Scientist: The target is a lipocalin from Rhipicephalinae ticks, or possibly one domain of it.

Target sequence: MRLHHLFFNCLCLSIAQSVKNSTRTVENSVVRHGWKFLARDKQFLMLKRTYNVSGGLNNSVCVMIPISPSIDKKQHTLNATFTYRNLSSTHKMYYSEKTRDNASYWPIARFTMKFYALKLKRITISGKRRLDFVNSTTLTSDYGYALSPPFWRFMYCNSRCAVVEVLHLRSRTADAGKKRSPRRRQCELWISVGVGKTLARHEFYTETKERICKAFFNRWCDTRNVQTVYDVDMCNREILIPDS

Starting minibinder: MDDFDKFLKSSGLGKEKEYEAILDEAYDLAYDKVAEIRKKQGGKMTDQQFWQAVFMLGLKLAELTEEEQKEKLK

Predicted structure:
């Protein structure tokens, strides 16, 4: 425990030094800029979430945006396809044959995600306004798709990963005395990967950028009941997305 | 100040705690106001309409001073 604590603290200090010595433009341009994170020709995988889903973890594992979003740069909107794997007997297994899994179903939903930025009067924040708040409208949703549309606040992101708060799950302050910040926030940890690539089970935290996102997630989110939703053996499957 | 806070400050993110407090307050105020409206409408507002309203009002309130927030919420 003490060795692991010192290891993580040393890594955080090393990360800070590496960021100062490397290209400043990449880190500054993506900090709290969810648009720059998501509006790319990439796929995106949820590694962790801090909240329970109805019916338990197995009702929605392998949550991902498996194909590049369709982007409207002028309106700062994008159309994203979300999918997940349902392993639970509490959901009907309508599409197991289509996913080539003997016992699983990959429901799909498509959303228009609109990005917003804030300019605060009460404090001065340097730099350009960041497009870090997301409101979403459902375009299509498979029967039985059970996850909420993304109502997100990007708390931190870089070119590799993002920590988002799920705004509709935010704890109320009336009962927050025992759940004060960071206990108020339910979060998701997302990683970007190249289209057609997979994430090896043990490799997420080997890069400096990924370790920064883990530090944000652990520091700013309610981590009392974290679920790991990505596993290479369950999630590294060919998925056919209609009308991509 | 712990090591993570030092990292935030050295990386140009030193006002994160103040930023978070403003956002938390704004969203709590927005939630309370929209919940009041929803109750008066007798449940006609759907969950999606509710959260979209909270989202948009919360963003507006976050940009305002405390005095402006009070006026907006009258």
């Amino acid at each position: 425990m003490r060795l692991h604590h010192l290891f993580f603290n040393c890594l955080c200090l090393s990360i800070a030094q590496s960021v100062k010595n490397s290209t400043r433009t990449v880190e500054n341009s993506v900090v709290r800029h969810g648009w720059k994170f998501l509006a790319r020709d990439k796929q995106f995988l949820m590694l962790k979430r801090t909240y329970n889903v109805s019916g338990g973890l197995n009702n929605s594992v392998c949550v991902m945006i498996p194909i590049s979003p369709s982007i409207d740069k002028k309106q700062h909107t994008l159309n994203a396809t979300f999918t997940y794997r349902n392993l639970s007997s509490t959901h009907k297994m309508y599409y197991s044959e289509k996913t080539r899994d003997n016992a699983s179903y990959w429901p799909i939903a498509r959303f228009t995600m609109k990005f917003y930025a804030l300019k605060l009067k009460r404090i001065t924040i340097s730099g350009k306004r960041r497009l870090d708040f997301v409101n979403s409208t459902t375009l299509t949703s498979d029967y039985g798709y059970a996850l909420s549309p993304p109502f997100w606040r990007f708390m931190y992101c870089n070119s590799r990963c993002a920590v988002v708060e799920v705004l509709h799950l935010r704890s109320r302050t009336a009962d927050a005395g025992k759940k004060r910040s960071p206990r108020r926030r339910q979060c998701e940890l997302w990683i970007s990967v190249g289209v057609g690539k997979t994430l090896a089970r043990h490799e997420f935290y080997t890069e400096t950028k990924e370790r920064i996102c883990k530090a944000f997630f652990n520091r700013w989110c309610d981590t009392r009941n974290v679920q790991t939703v990505y596993d290479v053996d369950m999630c590294n499957r060919e998925i056919l997305i209609p009308d991509s | 100040m712990d090591d993570f806070d030092k990292f935030l400050k050295s990386s140009g993110l030193g006002k994160e705690k103040e930023y978070e407090a403003i956002l938390d307050e704004a969203y709590d105020l927005a939630y309370d106001k929209v919940a009041e409206i929803r109750k008066k409408q007798g449940g006609k507002m759907t969950d999606q309409q509710f959260w979209q309203a909270v989202f948009m009002l919360g963003l507006k309130l976050a940009e305002l001073t405390e005095e402006e927030q009070k006026e907006k919420l009258k």

Colleague: All structures and binding changes here are computed, and none is confirmed by measurement.

Scientist: Rate S10N, Y27E and M56A together: helps, hurts, or neutral?

Colleague: Hurts, by prediction. In helix 2, the binder's Tyr27 trades packing against the target's Phe133 and Leu167 for glutamate salt bridges to Arg170 and Arg183. In helix 3, Ala56 loses methionine's contact with the target's Tyr116. Position 10 makes no lasting contact either way. The new charge pairs probably cannot repay the lost hydrophobic packing.

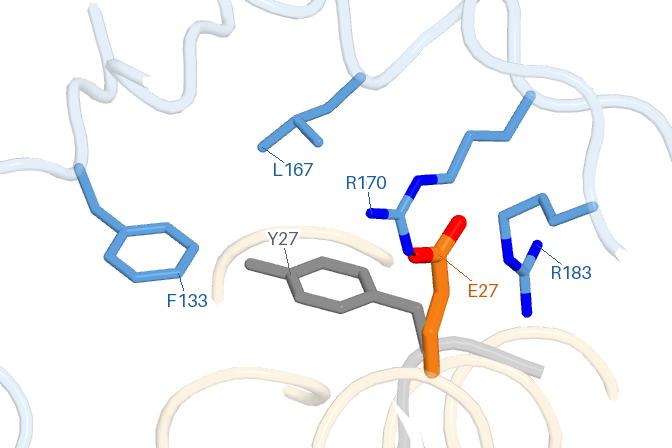
Y27E near the target's Phe133, Leu167, Arg170 and Arg183, with the old side chain gray, the new orange and target residues blue. These views use one predicted model apiece and draw its polar contacts as dashes; some don't hold up in repeat predictions, and the text doesn't count them.

Scientist: Do D2E, Y19H and Q69V hurt binding?

Colleague: Yes, they are predicted to. The binder's His19, in helix 2, keeps tyrosine's hydrophobic neighbors but loses its hydrogen bond to the target's Asp132. Near the N-terminus, Glu2 drops the salt bridge to the target's Arg219. Either loss could matter, while position 69 had little contact to lose.

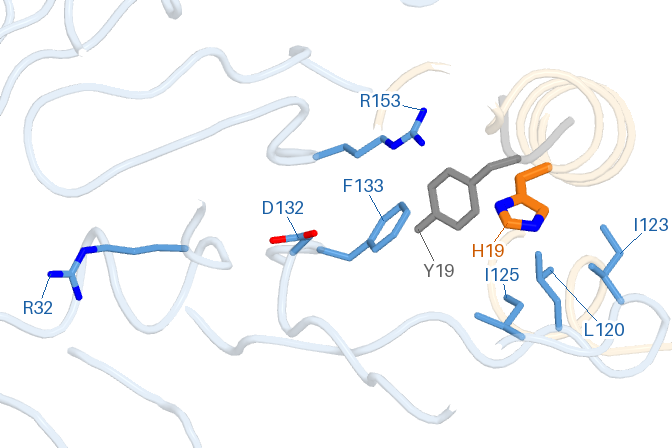
Y19H among the target's Leu120, Ile123, Ile125 and Asp132.

Scientist: Does the I22L, Q69R variant hold the target more tightly?

Colleague: Seemingly not; its modelled grip stays similar. The binder's Ile22, in helix 2, rests against the target's Leu120, Arg122 and Ile123, whereas leucine only grazes that patch. Arg69, in helix 4, finds no partner. The starting design remains the template.

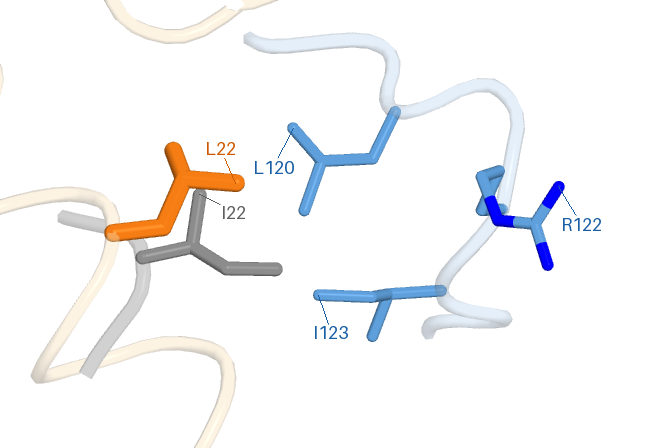
I22L beside the target's Leu120, Arg122 and Ile123.

Scientist: Could S11M and Q48L give a tighter hold?

Colleague: Yes, a tighter predicted hold. Both replace polar binder residues that hardly reached the target. Met11, in helix 1, now meets the target's Val30 and Phe216, and Leu48, in helix 3, meets its Phe151. Covering more hydrophobic surface plausibly helps, though the two share the credit. This becomes the template.

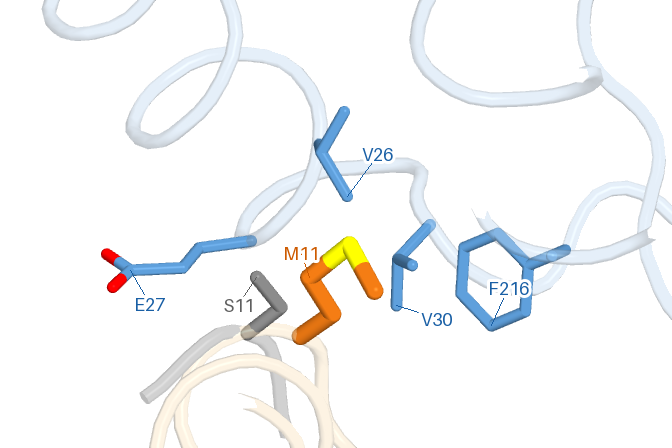
S11M near the target's Val30 and Phe216.

Scientist: Does it bind better with F55Y, A62V and E66A?

Colleague: No, far worse in the prediction, with no reliable placement on the target. In the template, helix 3's Phe55 nestles among the target's Tyr116, Phe133, Val134, Asn135 and Leu167, Ala62 skims its Leu118 and Leu120, and Glu66 pairs with its Arg122. Added bulk or the removed charge might be responsible, but there are no dependable new contacts to judge by.

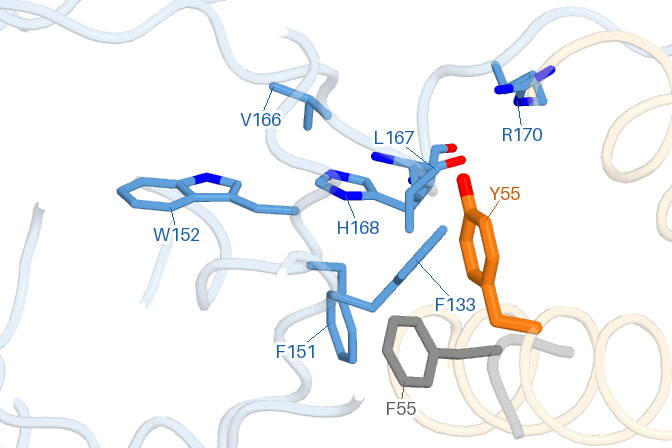
F55Y laid onto the template's pose, near the target's Phe133, Phe151 and Leu167.

Scientist: So if I introduce F4D, K15M and L23V, does binding go down?

Colleague: No, predicted binding goes up. In the binder's first loop, Met15 exchanges lysine's hydrogen bond to the target's Thr124 backbone for packing with Met155, Phe216 and Trp220, a natural setting for methionine. In helix 1, Asp4 gives up phenylalanine's contacts with the target's Phe216 and Arg219 but touches Ala215 and hydrogen-bonds to Asn218. Val23 still meets the target's Phe133. No mutation is isolated, and all three enter the template.

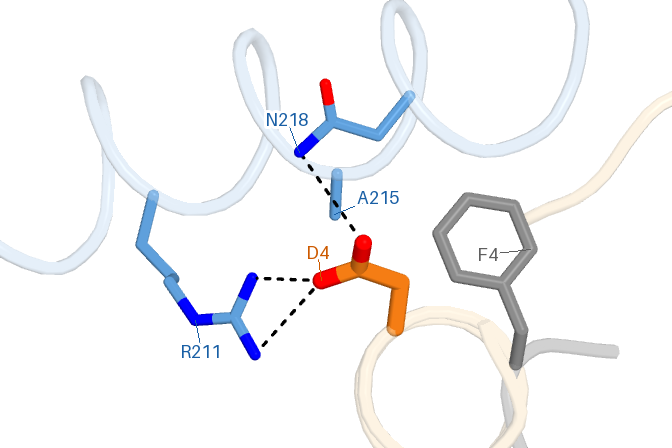
F4D near the target's Arg211, Ala215 and Asn218, with the old binder laid onto the new pose.

Scientist: Rate L8R with E18D: helps, hurts, or neutral?

Colleague: Hurts badly, by prediction. The binder's Leu8 holds helix 1 against the target's Ala215, Phe216 and Arg219. Arginine reaches only Trp220, and neighboring contacts rearrange. Asp18 keeps its contact with the target's Ile123, so I suspect the charge placed on a largely hydrophobic face.

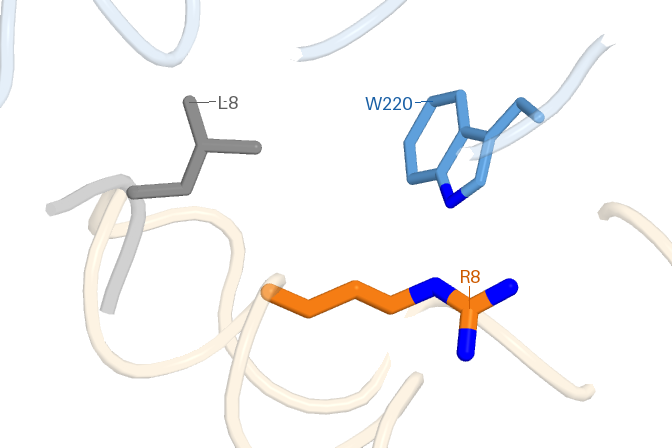
L8R beside the target's Trp220, with the old binder laid onto the new pose.

Scientist: Do F7E, Y19F and L64E hurt binding?

Colleague: Yes, predicted binding weakens. In helix 1, Glu7 scarcely reaches the target's Arg211 and Ile212, which phenylalanine covered. The binder's Phe19 keeps the target's Leu120 but loses Leu118, Ile123 and Ile125. Loop position 64 stays marginal. Thinner packing at either aromatic position could explain it.

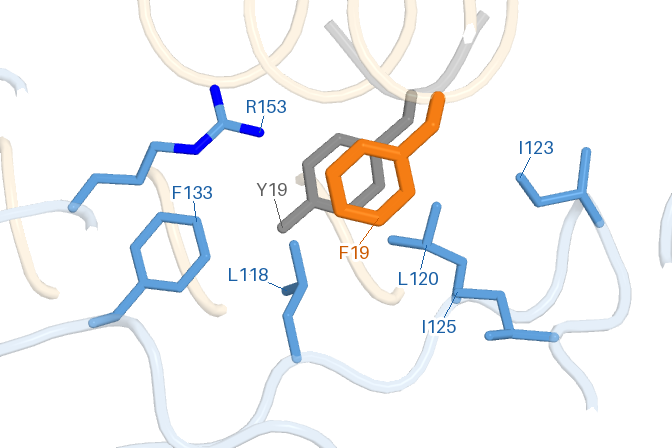
Y19F among the target's Leu118, Leu120, Ile123 and Ile125.

Scientist: Does the L8F, Q52T, E68W variant hold on more tightly?

Colleague: Seemingly not; its modelled grip loosens and the binder shifts. Phe8 keeps the target's Ala215 and Phe216 but loses Arg219. In helix 3, the shorter Thr52 loses glutamine's hydrogen bond to the target's Ser136 backbone and only brushes Phe151. In helix 4, Trp68 forfeits a salt bridge to the target's Lys121. Any of these may contribute.

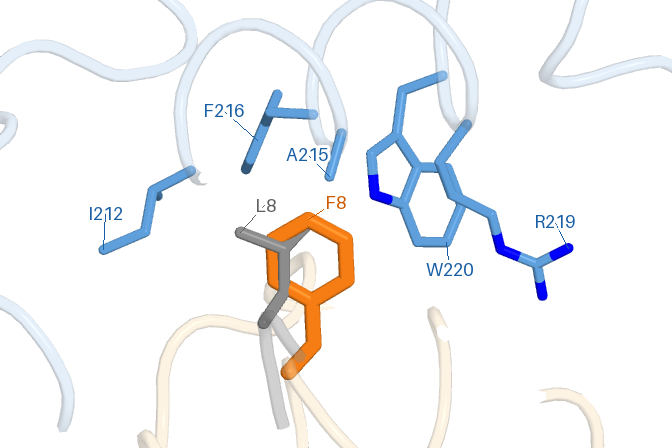
L8F near the target's Ala215, Phe216 and Arg219.

Scientist: Could Y27L with F55Y give a tighter hold?

Colleague: No, a looser predicted hold. The binder's Leu27 leaves the target's Phe133 for Arg170. Tyr55 gains hydrogen bonds to the target's backbone at Val134 and Trp152 but loses Tyr116 and Phe133. Aromatic packing seems worth more here than those bonds. Since this design docks, F55Y alone need not explain the earlier loss of placement.

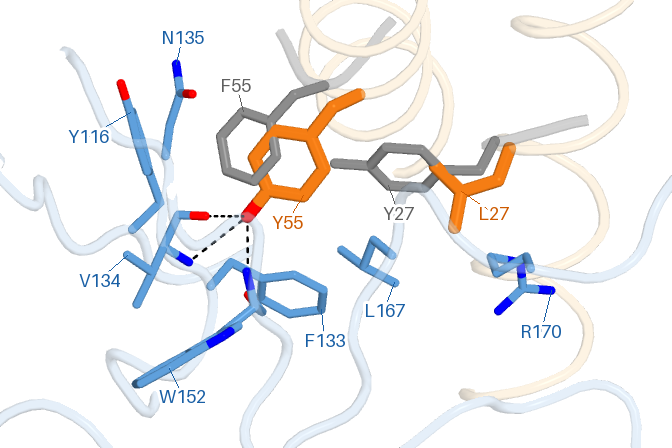
F55Y and Y27L around the target's Tyr116, Phe133, Val134, Trp152 and Arg170.

Scientist: Does it bind better with E16L, I22R and A62W?

Colleague: No, worse, as modelled. Trp62 extends helix 3's contact from the target's Leu118 to Leu120 and Phe133. However, the binder's Arg22 puts positive charge beside the target's Arg122, whose salt bridges to binder Glu25 and Glu66 vanish. In the loop, Leu16 loses a hydrogen bond to the target's Ser126. Repulsion may outweigh the added packing.

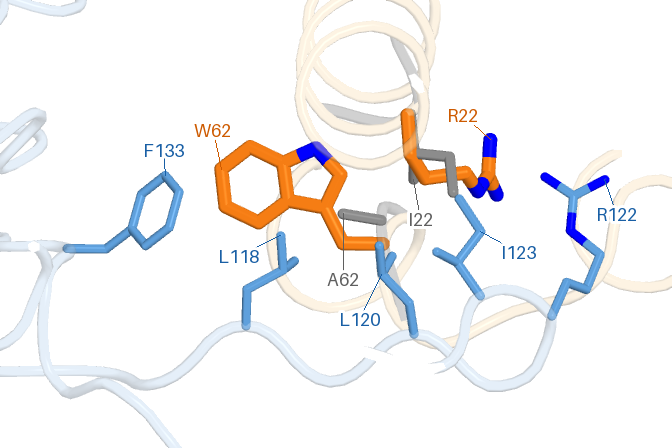
I22R and A62W near the target's Leu118, Leu120, Arg122 and Phe133.

Scientist: If I introduce D4S, F7Y and E20Q, does binding go down?

Colleague: No, predicted binding holds steady, though the pose moves. Ser4 loses the hydrogen bond to the target's Asn218, while Tyr7 gains one to its Glu27 and lies against Tyr156, Ile212 and Phe216. In helix 2, Gln20 trades salt bridges with the target's Arg153 and Arg185 for a hydrogen bond to Arg185 and contact with Met155 and Trp220. Gains and losses may cancel.

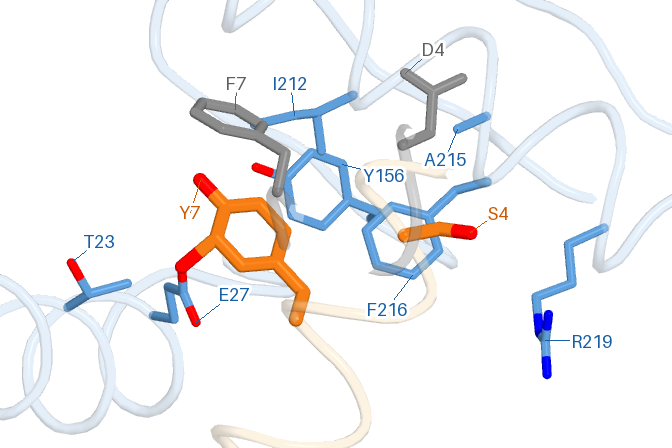
F7Y and D4S near the target's Glu27, Ile212, Ala215 and Phe216, with the old binder laid onto the new pose.

Scientist: Rate D3W, E18F and Q52L: helps, hurts, or neutral?

Colleague: Hurts severely, by prediction, and the binder finds no trustworthy pose. In the template, Asp3 has no lasting partner, Glu18 touches the target's Ile123, and Gln52 bonds to its Ser136 backbone, which a leucine side chain cannot do. Two negative charges also disappear opposite an arginine-rich surface, but the contacts cannot identify the cause.

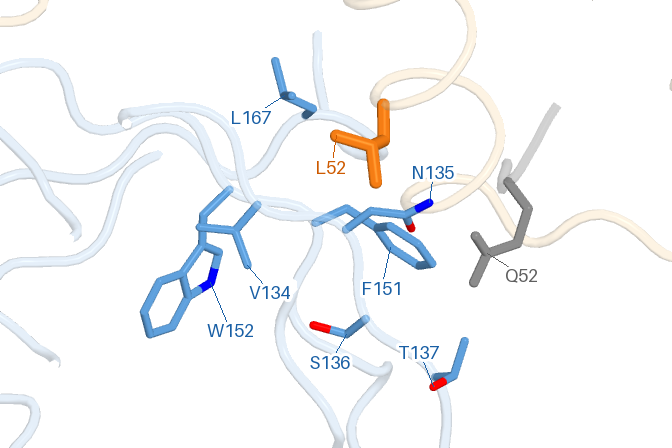
Q52L laid onto the template's pose, near the target's Ser136 and Phe151.

Scientist: Do M15W, Y19K and F55L hurt binding?

Colleague: Yes, in the prediction. The binder's Lys19 keeps only the target's Leu120 and brings positive charge near its Arg130 and Arg153. Leu55 retains just the target's Asn135, and Trp15 swaps its Phe216 for Arg185. Repulsion and the loss of aromatic packing are both plausible causes.

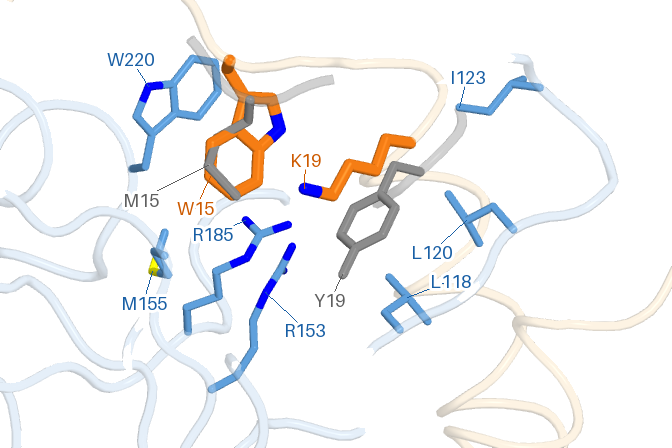
Y19K and M15W near the target's Leu120, Arg153, Met155 and Trp220.

Scientist: Does the L48A, Q69E variant hold on more tightly?

Colleague: Seemingly not; its modelled grip stays similar. Ala48 loses the target's Phe151, but the binder's Trp51 picks it up, perhaps compensating. Glu69 remains at the fringe of the target's Arg122. Leucine at 48 appears dispensable here.

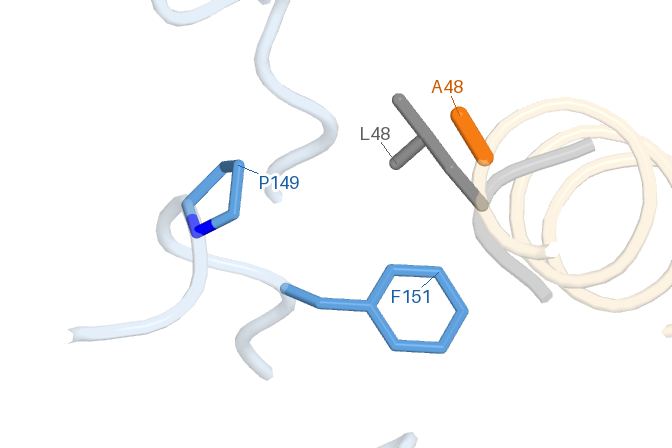
L48A beside the target's Pro149 and Phe151.

Scientist: Could E63Q and T65Q give a tighter hold?

Colleague: No, the predicted hold stays similar. Late in helix 3, Gln63 loses glutamate's close contact with the target's Leu118 and Lys119, including a hydrogen bond to the backbone. In the following loop, Gln65 leaves the target's Lys121. A new salt bridge from binder Asp24 to target Arg183 may offset this.

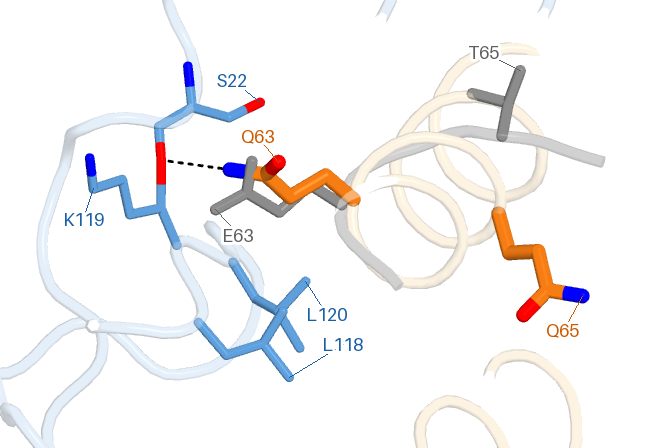
E63Q and T65Q near the target's Leu118, Lys119 and Leu120, with the old binder laid onto the new pose.

Scientist: Does it bind better with M1D, F7M and Y31F?

Colleague: No, about the same by prediction. The binder's Met7 covers the target's Arg211 and Ile212 as phenylalanine did, suggesting that a sizeable nonpolar side chain suffices. Phe31, in helix 2, keeps the target's Arg172 without needing a hydroxyl. Position 1 contributes little contact either way.

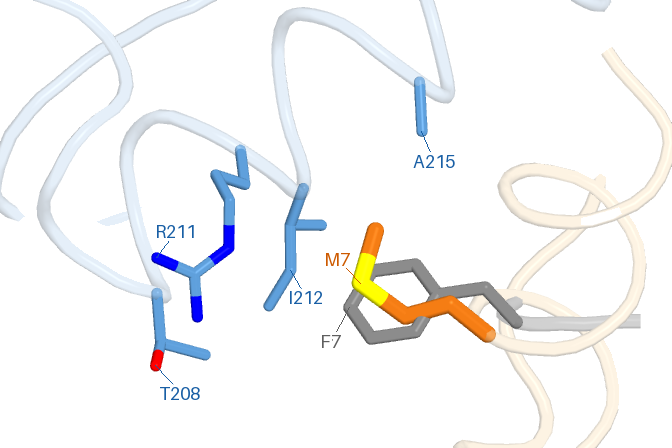
F7M against the target's Arg211 and Ile212.

Scientist: If I introduce D24R, Q52Y and L59A, does binding go down?

Colleague: No, predicted binding goes up, which the local contacts don't explain. In helix 2, Arg24 abandons salt bridges to the target's Arg170, Arg180 and Arg184 and sits near its like-charged Arg185. In helix 3, Tyr52 keeps the target's Phe151 but loses the Ser136 bond, and Ala59 withdraws from its Tyr116, Leu118 and Phe133. Gains elsewhere may compensate: binder Leu8 reaches target Trp220, Glu16 pairs with Arg130, and Tyr19 bonds to Asp132. All three mutations enter the template.

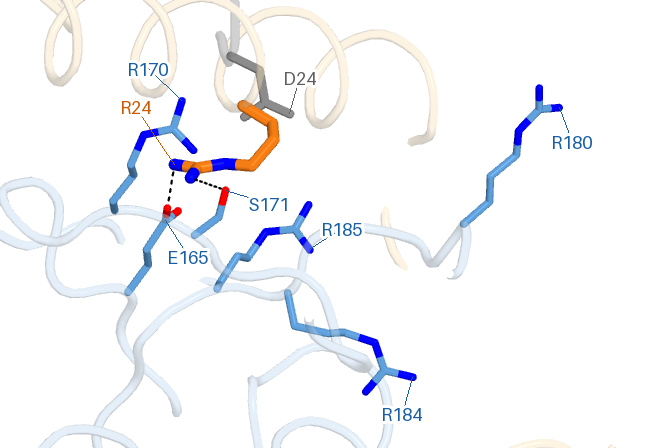
D24R among the target's Arg170, Arg180, Arg184 and Arg185.

Scientist: Which design is best overall?

Colleague: That one, carrying F4D, S11M, K15M, L23V, D24R, Q48L, Q52Y and L59A. It is predicted to bind far better than the start, with a confidently modelled interface.

Final sequence: MDDDDKFLKSMGLGMEKEYEAIVREAYDLAYDKVAEIRKKQGGKMTDLQFWYAVFMLGAKLAELTEEEQKEKLK

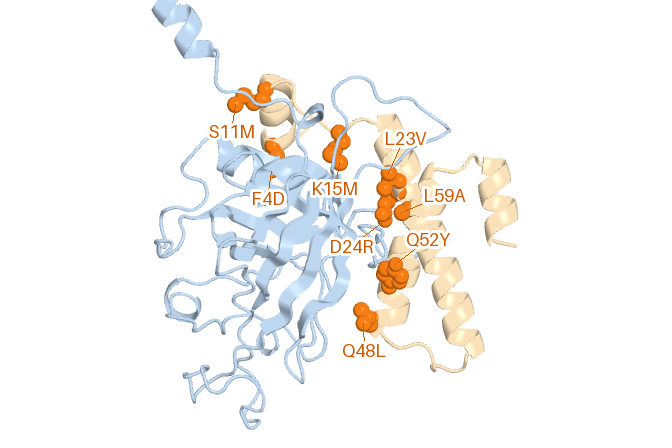
The final complex, with the target pale blue, the binder pale orange and side chains that differ from the start as orange spheres.

Scientist: What does this target want from a binder?

Colleague: Mutations came in groups, so single-position lessons are inferences, but the predictions favor covering its hydrophobic patches. The target's helical face, from Ile212 to Trp220, suits a large nonpolar residue at binder position 7, leucine at 8 and methionine at 15. Its Leu120, Ile123, Ile125 and Asp132 suit tyrosine at 19, which offers both a ring and a hydroxyl. The surface around its Phe133, Phe151 and Leu167 suits Tyr27, Trp51 and Phe55.

Around these patches, the best design pairs acidic residues, including Asp5, Glu20, Glu25 and Glu66, with target arginines, though not every salt bridge is needed, as position 24 shows. The predictions disfavor charges at binder positions 7, 8, 19 and 27, arginine at 22 beside the target's Arg122, and replacing Phe55 with tyrosine or leucine.